# Fitting an antibody to a polar helical surface

A helical surface rich in glutamine, asparagine and charged residues poses a chemical problem. Its polar groups are already satisfied by water, so a binder must replace the hydrogen bonds it displaces while finding enough nonpolar surface to bury. The target here is a spore coat protein from Bacillota, possibly a single domain of it, and the binder is an antibody Fv.

Target sequence: MQFTQKEKMYLQDALGQERLCVTKYTNFANQVRDPEVSTLLRNIANREQQHVDTIVNLFQQAGLQVPQQ

Starting design: VH: QVQLVQSGGGVVQPRRSLRLSCAASGFTRNSAGMHWVRQAPGKGLEWVAVIFLKSGQTYYADSVKGRFTVSRDNSKNTLYLQMNSLRAEDTSVYYCARGVFELLSDGGGYYFIDTWGQGTLVTVSS VL: QPVLTQPPSASGSPGQRVTISCSGSSSNIGVNNVNWYQQLPGTAPKLLIYSDNNRPSGVPDRFSGSKSGTSASLAISGLQSEDEAVYYCAARPLSQPFAWVFGGGTKLTVL

Predicted structure:
């Protein structure tokens, strides 16, 4: 699996956005009083973490260093 | 089937070094990383380090950072843990373990440890 | 101190159902999926449950996992003498996303 330089830039940007979403939804879930809403926000954060795992795997399978946060 | 066969343990004095080996076979397309996890006698499991198979990227627990180095010899399918400046608290059974990436049913990805070697005891004793 | 908290022991008679709890935080179980590992006496850990509730091939369906909030649970139904082992929960922490944190382990005794 190989990527062009432009494709690497897109994946790096996507990874940064997904990591930010994981953090933001986790923080939102911690601040919300309603336990049902907090649970929904944790589920969203978990799904974003699964996107992170997928993008990280694309870097790893291509033999690329995973960008730092 | 993935098989992980370990060697290289023993008794060693504090501040000395030891290298552990983990011979791997049967990796699959979804094999992504190799981990070291240790277990002090009578205690629980503690993650130590990982190396990713294709990138060679490594990460370490804070307790071992700067003292331990994980590496891999692709020609022999062998994972190594070089342990320097050993301390009594490093006494443990050391396991190597495979990390895999799988797609979940909803299309999301999940990276996890699935297969473990038999373990190798390291005793740091004066 | 283990990052994930498990009861140190559990017990049950053959045929009974036992649950083992695992308590974490928003920065591990609350955002990441949970694995369970079985360690039989004198052996290496073995994957029992991955991604909260999935059984790998060869694991009996009497083992099941669940997650709610920042906690996870392993259930063992139809308890058998061979289930006597130490059970560990595990998850990846946000602070070190390639690392794993483990529970302290629960020693299950079959009476």
């Amino acid at each position: 699996m190989q990527f062009t330089q432009k494709e690497k830039m897109y994946l790096q940007d996507a990874l940064g956005q997904e990591r930010l979403c994981v953090t933001k939804y986790t923080n939102f879930a911690n601040q919300v009083r309603d336990p049902e809403v907090s649970t929904l926000l944790r589920n969203i954060a978990n799904r974003e973490q699964q996107h992170v795992d997928t993008i990280v795997n694309l870097f790893q399978q291509a033999g690329l260093q995973v960008p730092q946060q | 089937q993935v098989q992980l066969v370990q060697s290289g343990g023993g008794v060693v004095q504090p501040r000395r070094s030891l290298r552990l080996s983990c011979a791997a076979s049967g990796f699959t397309r979804n094999s992504a990383g190799m981990h070291w996890v240790r277990q002090a006698p009578g205690k629980g499991l503690e993650w130590v380090a990982v190396i990713f198979l294709k990138s060679g990227q490594t990460y370490y627990a804070d307790s071992v950072k700067g003292r331990f180095t994980v590496s891999r010899d692709n020609s022999k399918n062998t994972l190594y843990l070089q342990m320097n400046s050993l301390r009594a608290e490093d006494t443990s059974v050391y396991y190597c373990a495979r990390g895999v990436f799988e797609l979940l049913s909803d299309g999301g990805g999940y990276y996890f440890i699935d297969t473990w070697g038999q373990g190798t005891l390291v005793t740091v004793s004066s | 101190q283990p990052v994930l908290t498990q009861p140190p022991s559990a017990s049950g008679s053959p045929g009974q159902r036992v649950t083992i709890s695992c308590s974490g935080s928003s920065s591990n179980i609350g955002v990441n999926n949970v694995n369970w590992y079985q360690q039989l006496p004198g052996t290496a850990p073995k994957l029992l449950i991955y991604s909260d509730n999935n059984r790998p091939s060869g694991v009996p369906d009497r083992f099941s996992g669940s997650k709610s909030g920042t906690s996870a649970s392993l259930a063992i139904s139809g308890l058998q003498s061979e289930d006597e082992a130490v059970y560990y929960c595990a998850a990846r922490p946000l602070s070190q996303p390639f690392a794993w944190v483990f529970g302290g382990g629960t020693k299950l005794t079959v009476l």

All structures and binding effects below are model predictions, not experimental findings. H: and L: mark the antibody's heavy and light chains, each numbered sequentially, and unprefixed residues belong to the target. Each variant is made from, and compared with, the incumbent, meaning the best design so far.

## Variant 1

Q: What does H:F52L + H:Q57F + H:F101Y + L:S26A do to the starting design?

A: It is predicted to weaken binding greatly. Originally, H:Phe52 rests against Gln60, H:Gln57 hydrogen-bonds to the Val66 backbone, H:Phe101 covers Asp53, Thr54 and Asn57, and L:Ser26 hydrogen-bonds to Asn30. The variant docks differently, with H:Leu52 at Glu36, H:Tyr101 at Pro35 and Ser38, the L:Ala26 backbone at Gln50, and H:Phe57 without a stable partner. No single change can be blamed.

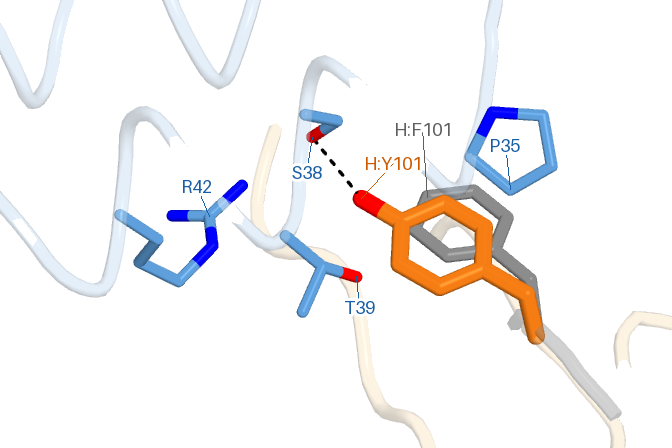
H:F101Y near Pro35 and Ser38, with the old binder overlaid on the new pose; old side chains are gray, new ones orange and target residues blue. Only one of the repeated predictions is pictured each time, with dashes for its possible hydrogen bonds; the description keeps to bonds found in a majority of the models.

## Variant 2

Q: How does L:R92M, in CDR-L3, fare?

A: Predicted affinity is lower. L:Arg92 forms a salt bridge with Asp53, which neutral methionine cannot make. The antibody adopts another pose, where L:Met92 meets Thr39, suggesting that the charge pair helps position it.

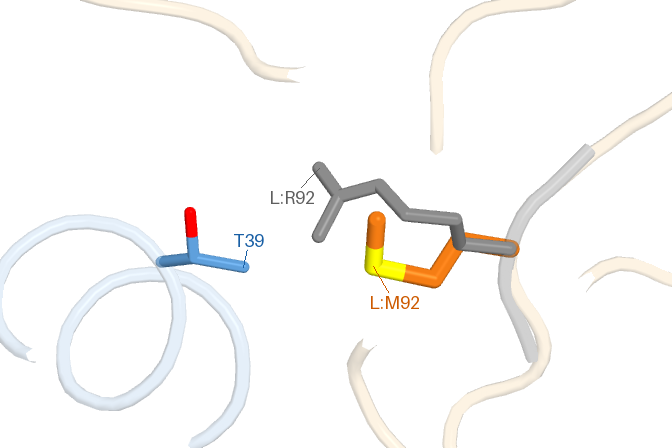
L:R92M near Thr39, with the old binder overlaid on the new pose.

## Variant 3

Q: What about L:R92F at the same position?

A: This variant is predicted to bind far worse. Again the Asp53 salt bridge disappears and the new side chain lies against Thr39 in a different pose. Neither a flexible nor an aromatic hydrophobe appears to substitute for the charge.

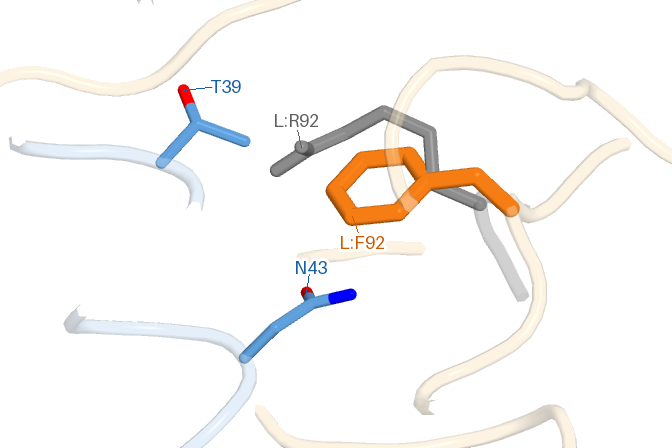
L:R92F near Thr39 and Asn43, with the old binder overlaid on the new pose.

## Variant 4

Q: What follows from H:R29F + H:S105G + L:Q96R + L:F98E?

A: Predicted binding is much weaker, and the complex cannot be placed reliably. Of the replaced residues, only L:Phe98 has a substantial contact, with Val56. Putting a carboxylate by that nonpolar side chain is a plausible cause, though it is not tested alone.

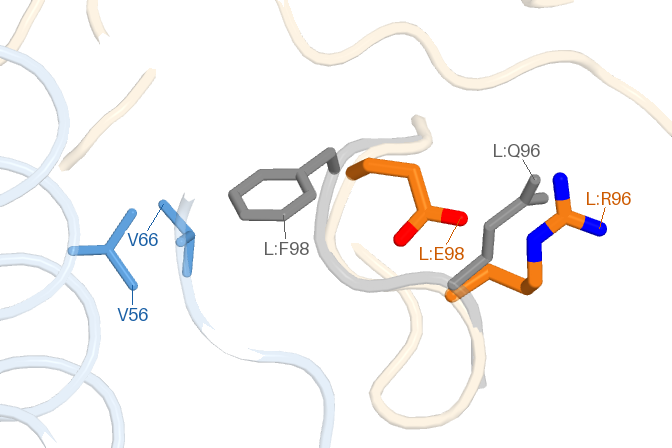
L:F98E and L:Q96R overlaid on the earlier pose, with Val56 and Val66.

## Variant 5

Q: What is the effect of L:V31P in CDR-L1?

A: It is predicted to impair binding. Proline preserves the backbone hydrogen bond to Asn46 but loses valine's contact with Ala45. The backbone bond alone seems insufficient, and the ring may also constrain the loop.

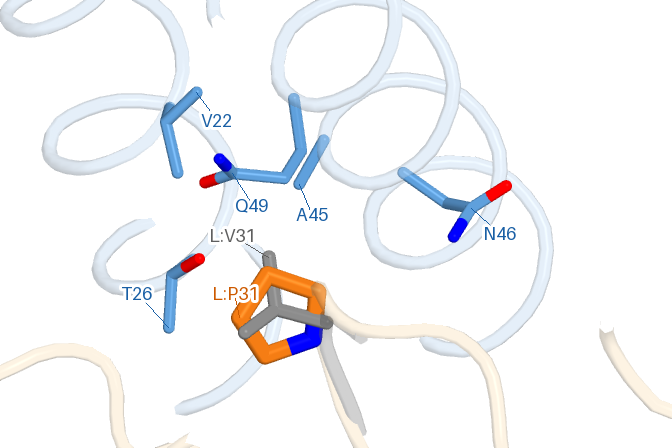
L:V31P beside Ala45, Asn46 and Gln49.

## Variant 6

Q: How does H:S31K + H:F52M + H:S55A + L:G30I compare?

A: Predicted affinity is far lower. H:Met52 still reaches Gln60, but H:Ala55 gives up serine's hydrogen bonds to Gln60 and Gln65. H:Lys31 finds no lasting partner, and L:Ile30 only grazes Thr26. Neighbouring L:Val31 loses its hold on Ala45 and Asn46. Despite some new contacts elsewhere, these losses in both chains probably dominate.

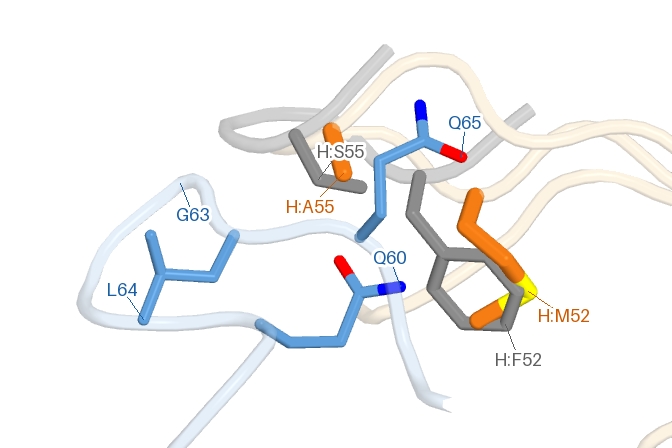
H:S55A and H:F52M beside Gln60, Gly63, Leu64 and Gln65.

## Variant 7

Q: What happens with H:F101L + L:F98V?

A: The pair is predicted to weaken binding sharply, leaving no dependable pose. The original rings cover the helix at Asp53, Thr54, Val56 and Asn57. Smaller aliphatic side chains may be unable to fill that space, although their separate effects are unknown.

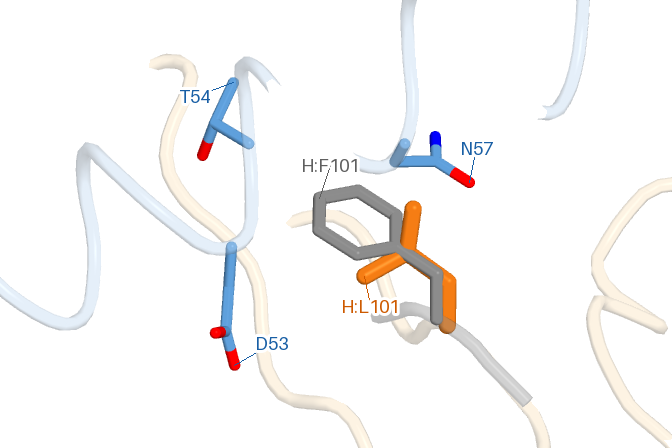
H:F101L overlaid on the earlier pose, with Asp53, Thr54 and Asn57.

## Variant 8

Q: What does H:G108R do in CDR-H3?

A: Predicted binding is essentially unchanged, so the incumbent stays. Glycine only brushes Gln50 and Thr54. Arginine lies along Arg47 and Gln50 and hydrogen-bonds to the latter, but repulsion from Arg47 may cancel the gain.

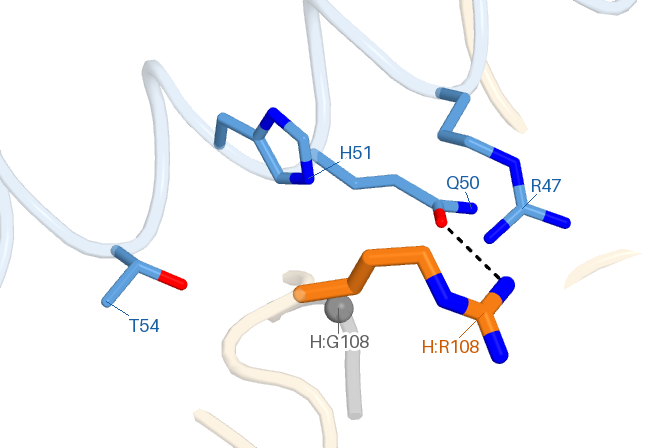
H:G108R among Arg47, Gln50, His51 and Thr54.

## Variant 9

Q: How does H:Y110F + L:N32F fare?

A: It is predicted to strengthen binding and becomes the incumbent. H:Tyr110 hardly reaches Asp53, whereas H:Phe110 settles against Gln50. L:Phe32 keeps asparagine's contact with Gln49, L:Val31 trades Ala45 for Gln49, and L:Thr70 meets Arg42. Glutamine's methylenes and flat amide can support an aromatic ring, which may explain the gain, but neither change is isolated.

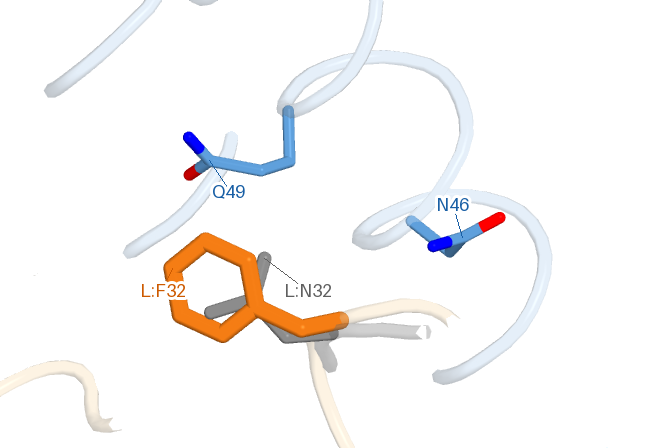
L:N32F beside Asn46 and Gln49.

## Variant 10

Q: What is the result of L:F32D + L:R92H?

A: The variant is predicted to bind much worse, with no reliable pose. Aspartate removes the ring at Gln49, and histidine, short and mostly neutral, is a poor salt-bridge partner for Asp53. This agrees with the earlier L:Arg92 replacements, though either change could contribute.

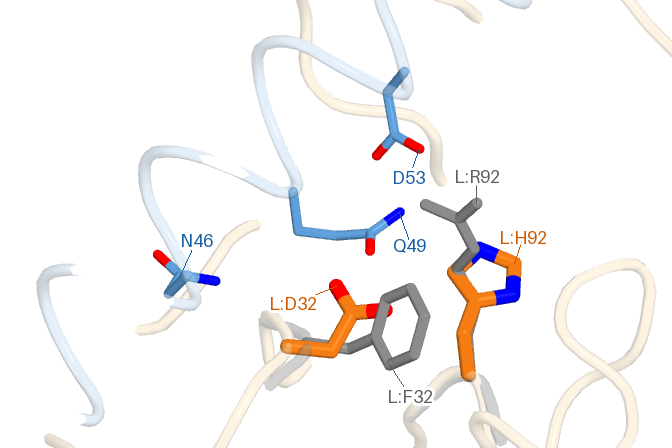
L:F32D and L:R92H overlaid on the earlier pose, with Asn46, Gln49 and Asp53.

## Variant 11

Q: What about H:S55K + H:G108Y + L:V31Q + L:F98V?

A: Predicted affinity is much lower, and the docking is uncertain. Larger residues replace H:Ser55, by Gln60 and Gly63, and H:Gly108, by Gln50. A polar side chain replaces L:Val31, by Thr26 and Gln49, while L:Phe98, now against Val56 and Val66, loses its ring. Both crowding and lost packing are possible causes.

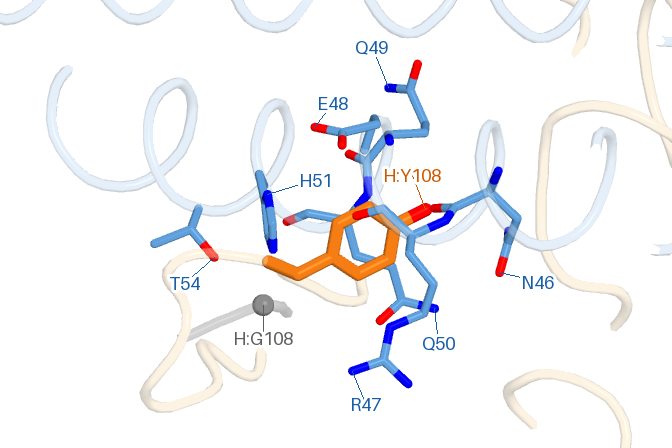
H:G108Y overlaid on the earlier pose, near Arg47, Gln50, His51 and Thr54.

## Variant 12

Q: How does H:K54A + H:F101Y compare?

A: It is predicted to impair binding severely. H:Ala54 still touches Gln61, and H:Tyr101 keeps phenylalanine's contacts while adding a hydrogen bond to Thr54. However, H:Gly109 loses its backbone bonds to Gln50 and Thr54, and H:Gln57 its bond to Gln60. The hydroxyl may compete with the loop backbone for Thr54, though the lysine's removal could also matter.

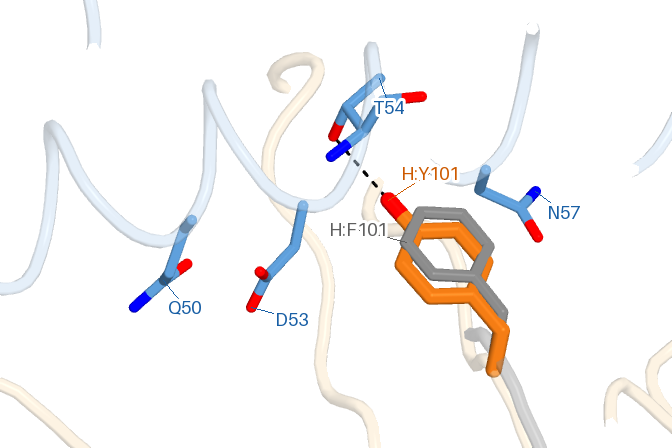
H:F101Y beside Gln50, Asp53, Thr54 and Asn57.

## Variant 13

Q: What follows from H:N30S + H:L53P + L:N54D + L:Q96R?

A: Predicted binding is stronger, and all these changes carry forward. None of the positions contacts the target steadily, before or after. Elsewhere, H:Lys54 gains a hydrogen bond to Gln61 and H:Tyr111 nestles against Asp53 and Val56, while packing loosens between H:Ser55 and Gln60 and between H:Phe110 and Gln50. The effect is presumably indirect, perhaps through loop shape.

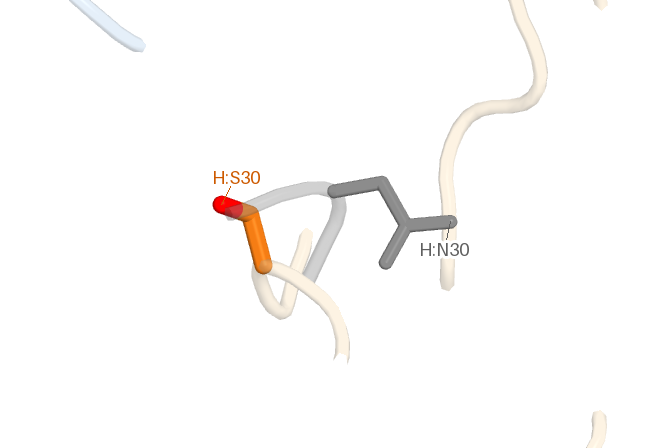
H:N30S, with no target residue close enough to draw.

## Variant 14

Q: What does H:G109T + L:F98L do?

A: Predicted affinity falls steeply. H:Thr109 touches Gln50 but lacks glycine's backbone bonds to Gln50 and Thr54, and nearby H:Gly107 also releases Thr54. L:Leu98 only skims Val56 and leaves Val66. A branched residue may keep CDR-H3 from lying close to the helix, and the missing ring probably adds to the cost.

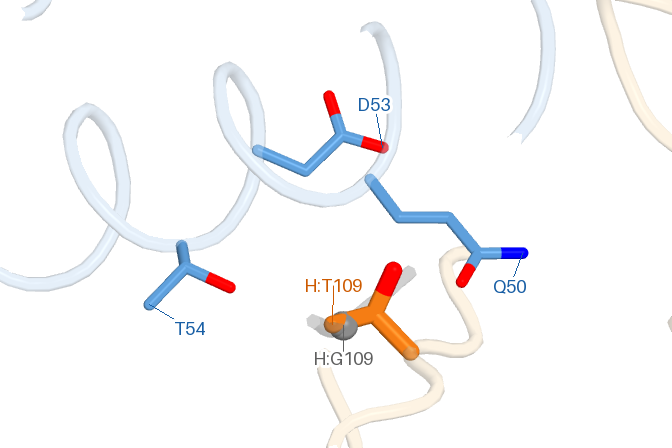
H:G109T beside Gln50, Asp53 and Thr54.

## Variant 15

Q: What is the effect of H:R29F alone, in CDR-H1?

A: It is predicted to improve binding, giving a new incumbent. Neither residue has a stable target contact, so direct interactions do not explain this. The H:Ser31 backbone now bonds to Gln61, H:Phe52 reaches Val66 and H:Pro53 meets Gln60, while hydrogen bonds from H:Lys54 to Gln61 and from H:Ser55 and H:Gln57 to Gln60 are lost. Phenylalanine may reseat the loops. This change and L:Q96R both appeared in variant 4, so a poor combination can hide useful members.

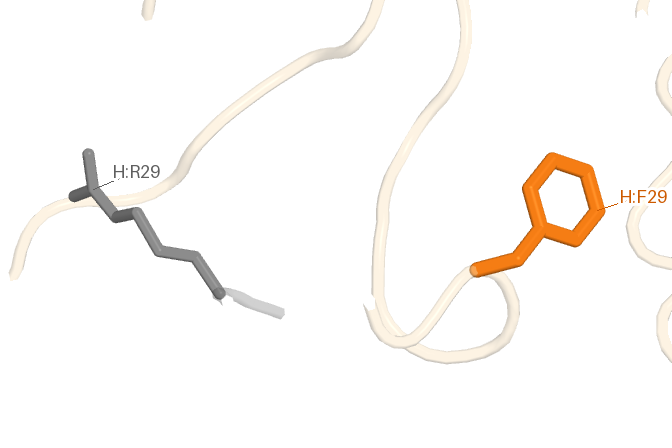
H:R29F, with the old binder overlaid on the new pose and no target residue close enough to draw.

## Variant 16

Q: How does H:S55V + L:G30E fare?

A: Predicted binding is far weaker. L:Glu30 gains a salt bridge with Arg42, and H:Val55 keeps serine's contact with Gly63. Yet H:Phe52 leaves Val66, H:Lys54 loses its bond to the Gln61 backbone, and H:Tyr111 lifts off Asp53. The new charge pair seems not to repay these losses, which either change could cause.

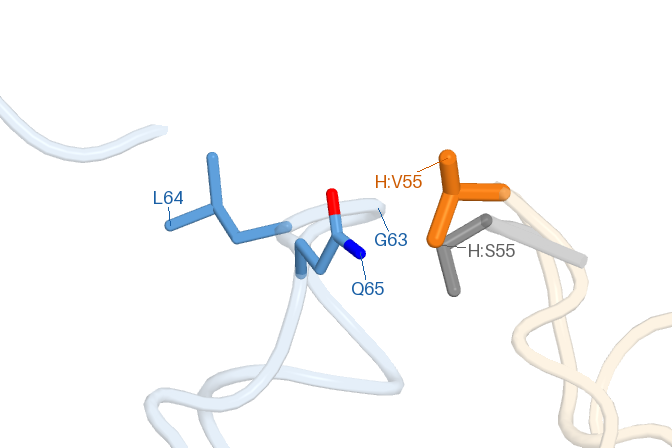
H:S55V beside Gly63, Leu64 and Gln65.

## Variant 17

Q: What happens with H:S31P + L:S26G?

A: Predicted affinity is about the same, and the incumbent stays. Proline preserves the backbone bond to Gln61, glycine loses serine's hydrogen bond to Asn30, and H:Lys54 gains contact with Gly63. The Asn30 bond appears dispensable, unless the other change compensates.

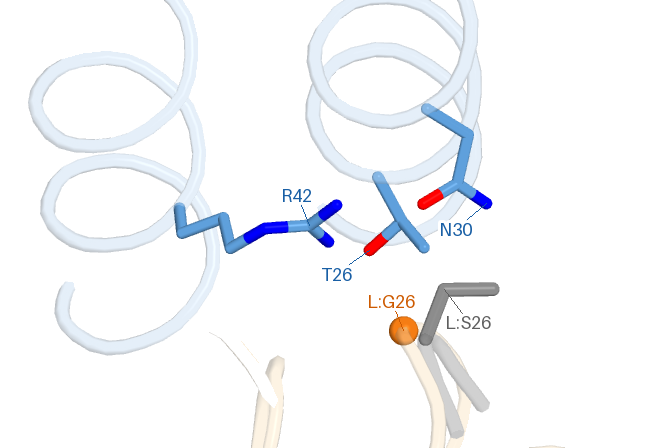
L:S26G near Thr26, Asn30 and Arg42.

## What this target wants

The best design is variant 15, which carries H:R29F + H:N30S + H:L53P + H:Y110F + L:N32F + L:N54D + L:Q96R. It is predicted to bind far better than the start, with a confidently modelled interface.

Final design: VH: QVQLVQSGGGVVQPRRSLRLSCAASGFTFSSAGMHWVRQAPGKGLEWVAVIFPKSGQTYYADSVKGRFTVSRDNSKNTLYLQMNSLRAEDTSVYYCARGVFELLSDGGGFYFIDTWGQGTLVTVSS VL: QPVLTQPPSASGSPGQRVTISCSGSSSNIGVFNVNWYQQLPGTAPKLLIYSDNDRPSGVPDRFSGSKSGTSASLAISGLQSEDEAVYYCAARPLSRPFAWVFGGGTKLTVL

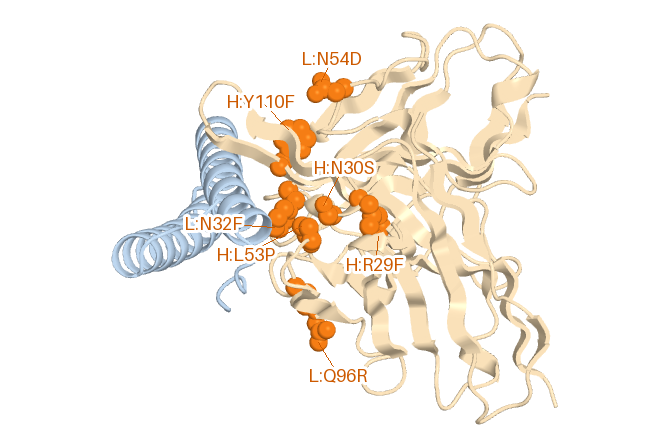
The final complex, with the target pale blue, the binder pale orange and side chains that differ from the start as orange spheres.

The predictions favor a positive charge facing Asp53, supplied by L:Arg92, and aromatic cover along the same helix: L:Phe32 at Gln49, H:Phe101 over Asp53, Thr54 and Asn57, L:Phe98 at Val56 and Val66, and H:Tyr111 from Asp53 to Gln60. They also favor H:Gly107 and H:Gly109, whose backbones bond to the helix, and nonpolar L:Val31 by Thr26 and Gln49. Around the helix end, they retain H:Phe52, H:Lys54, a small H:Ser55 and H:Gln57. Residues without direct contacts can help too, as H:Phe29 shows.

The predictions argue against removing L:Arg92 or putting proline at L:31. Less firmly, because the evidence comes from combined changes, they disfavor losing the ring at L:98, altering H:Phe101 or enlarging H:Gly109. An added hydrogen bond or salt bridge is no assurance of better predicted binding, especially when existing contacts give way.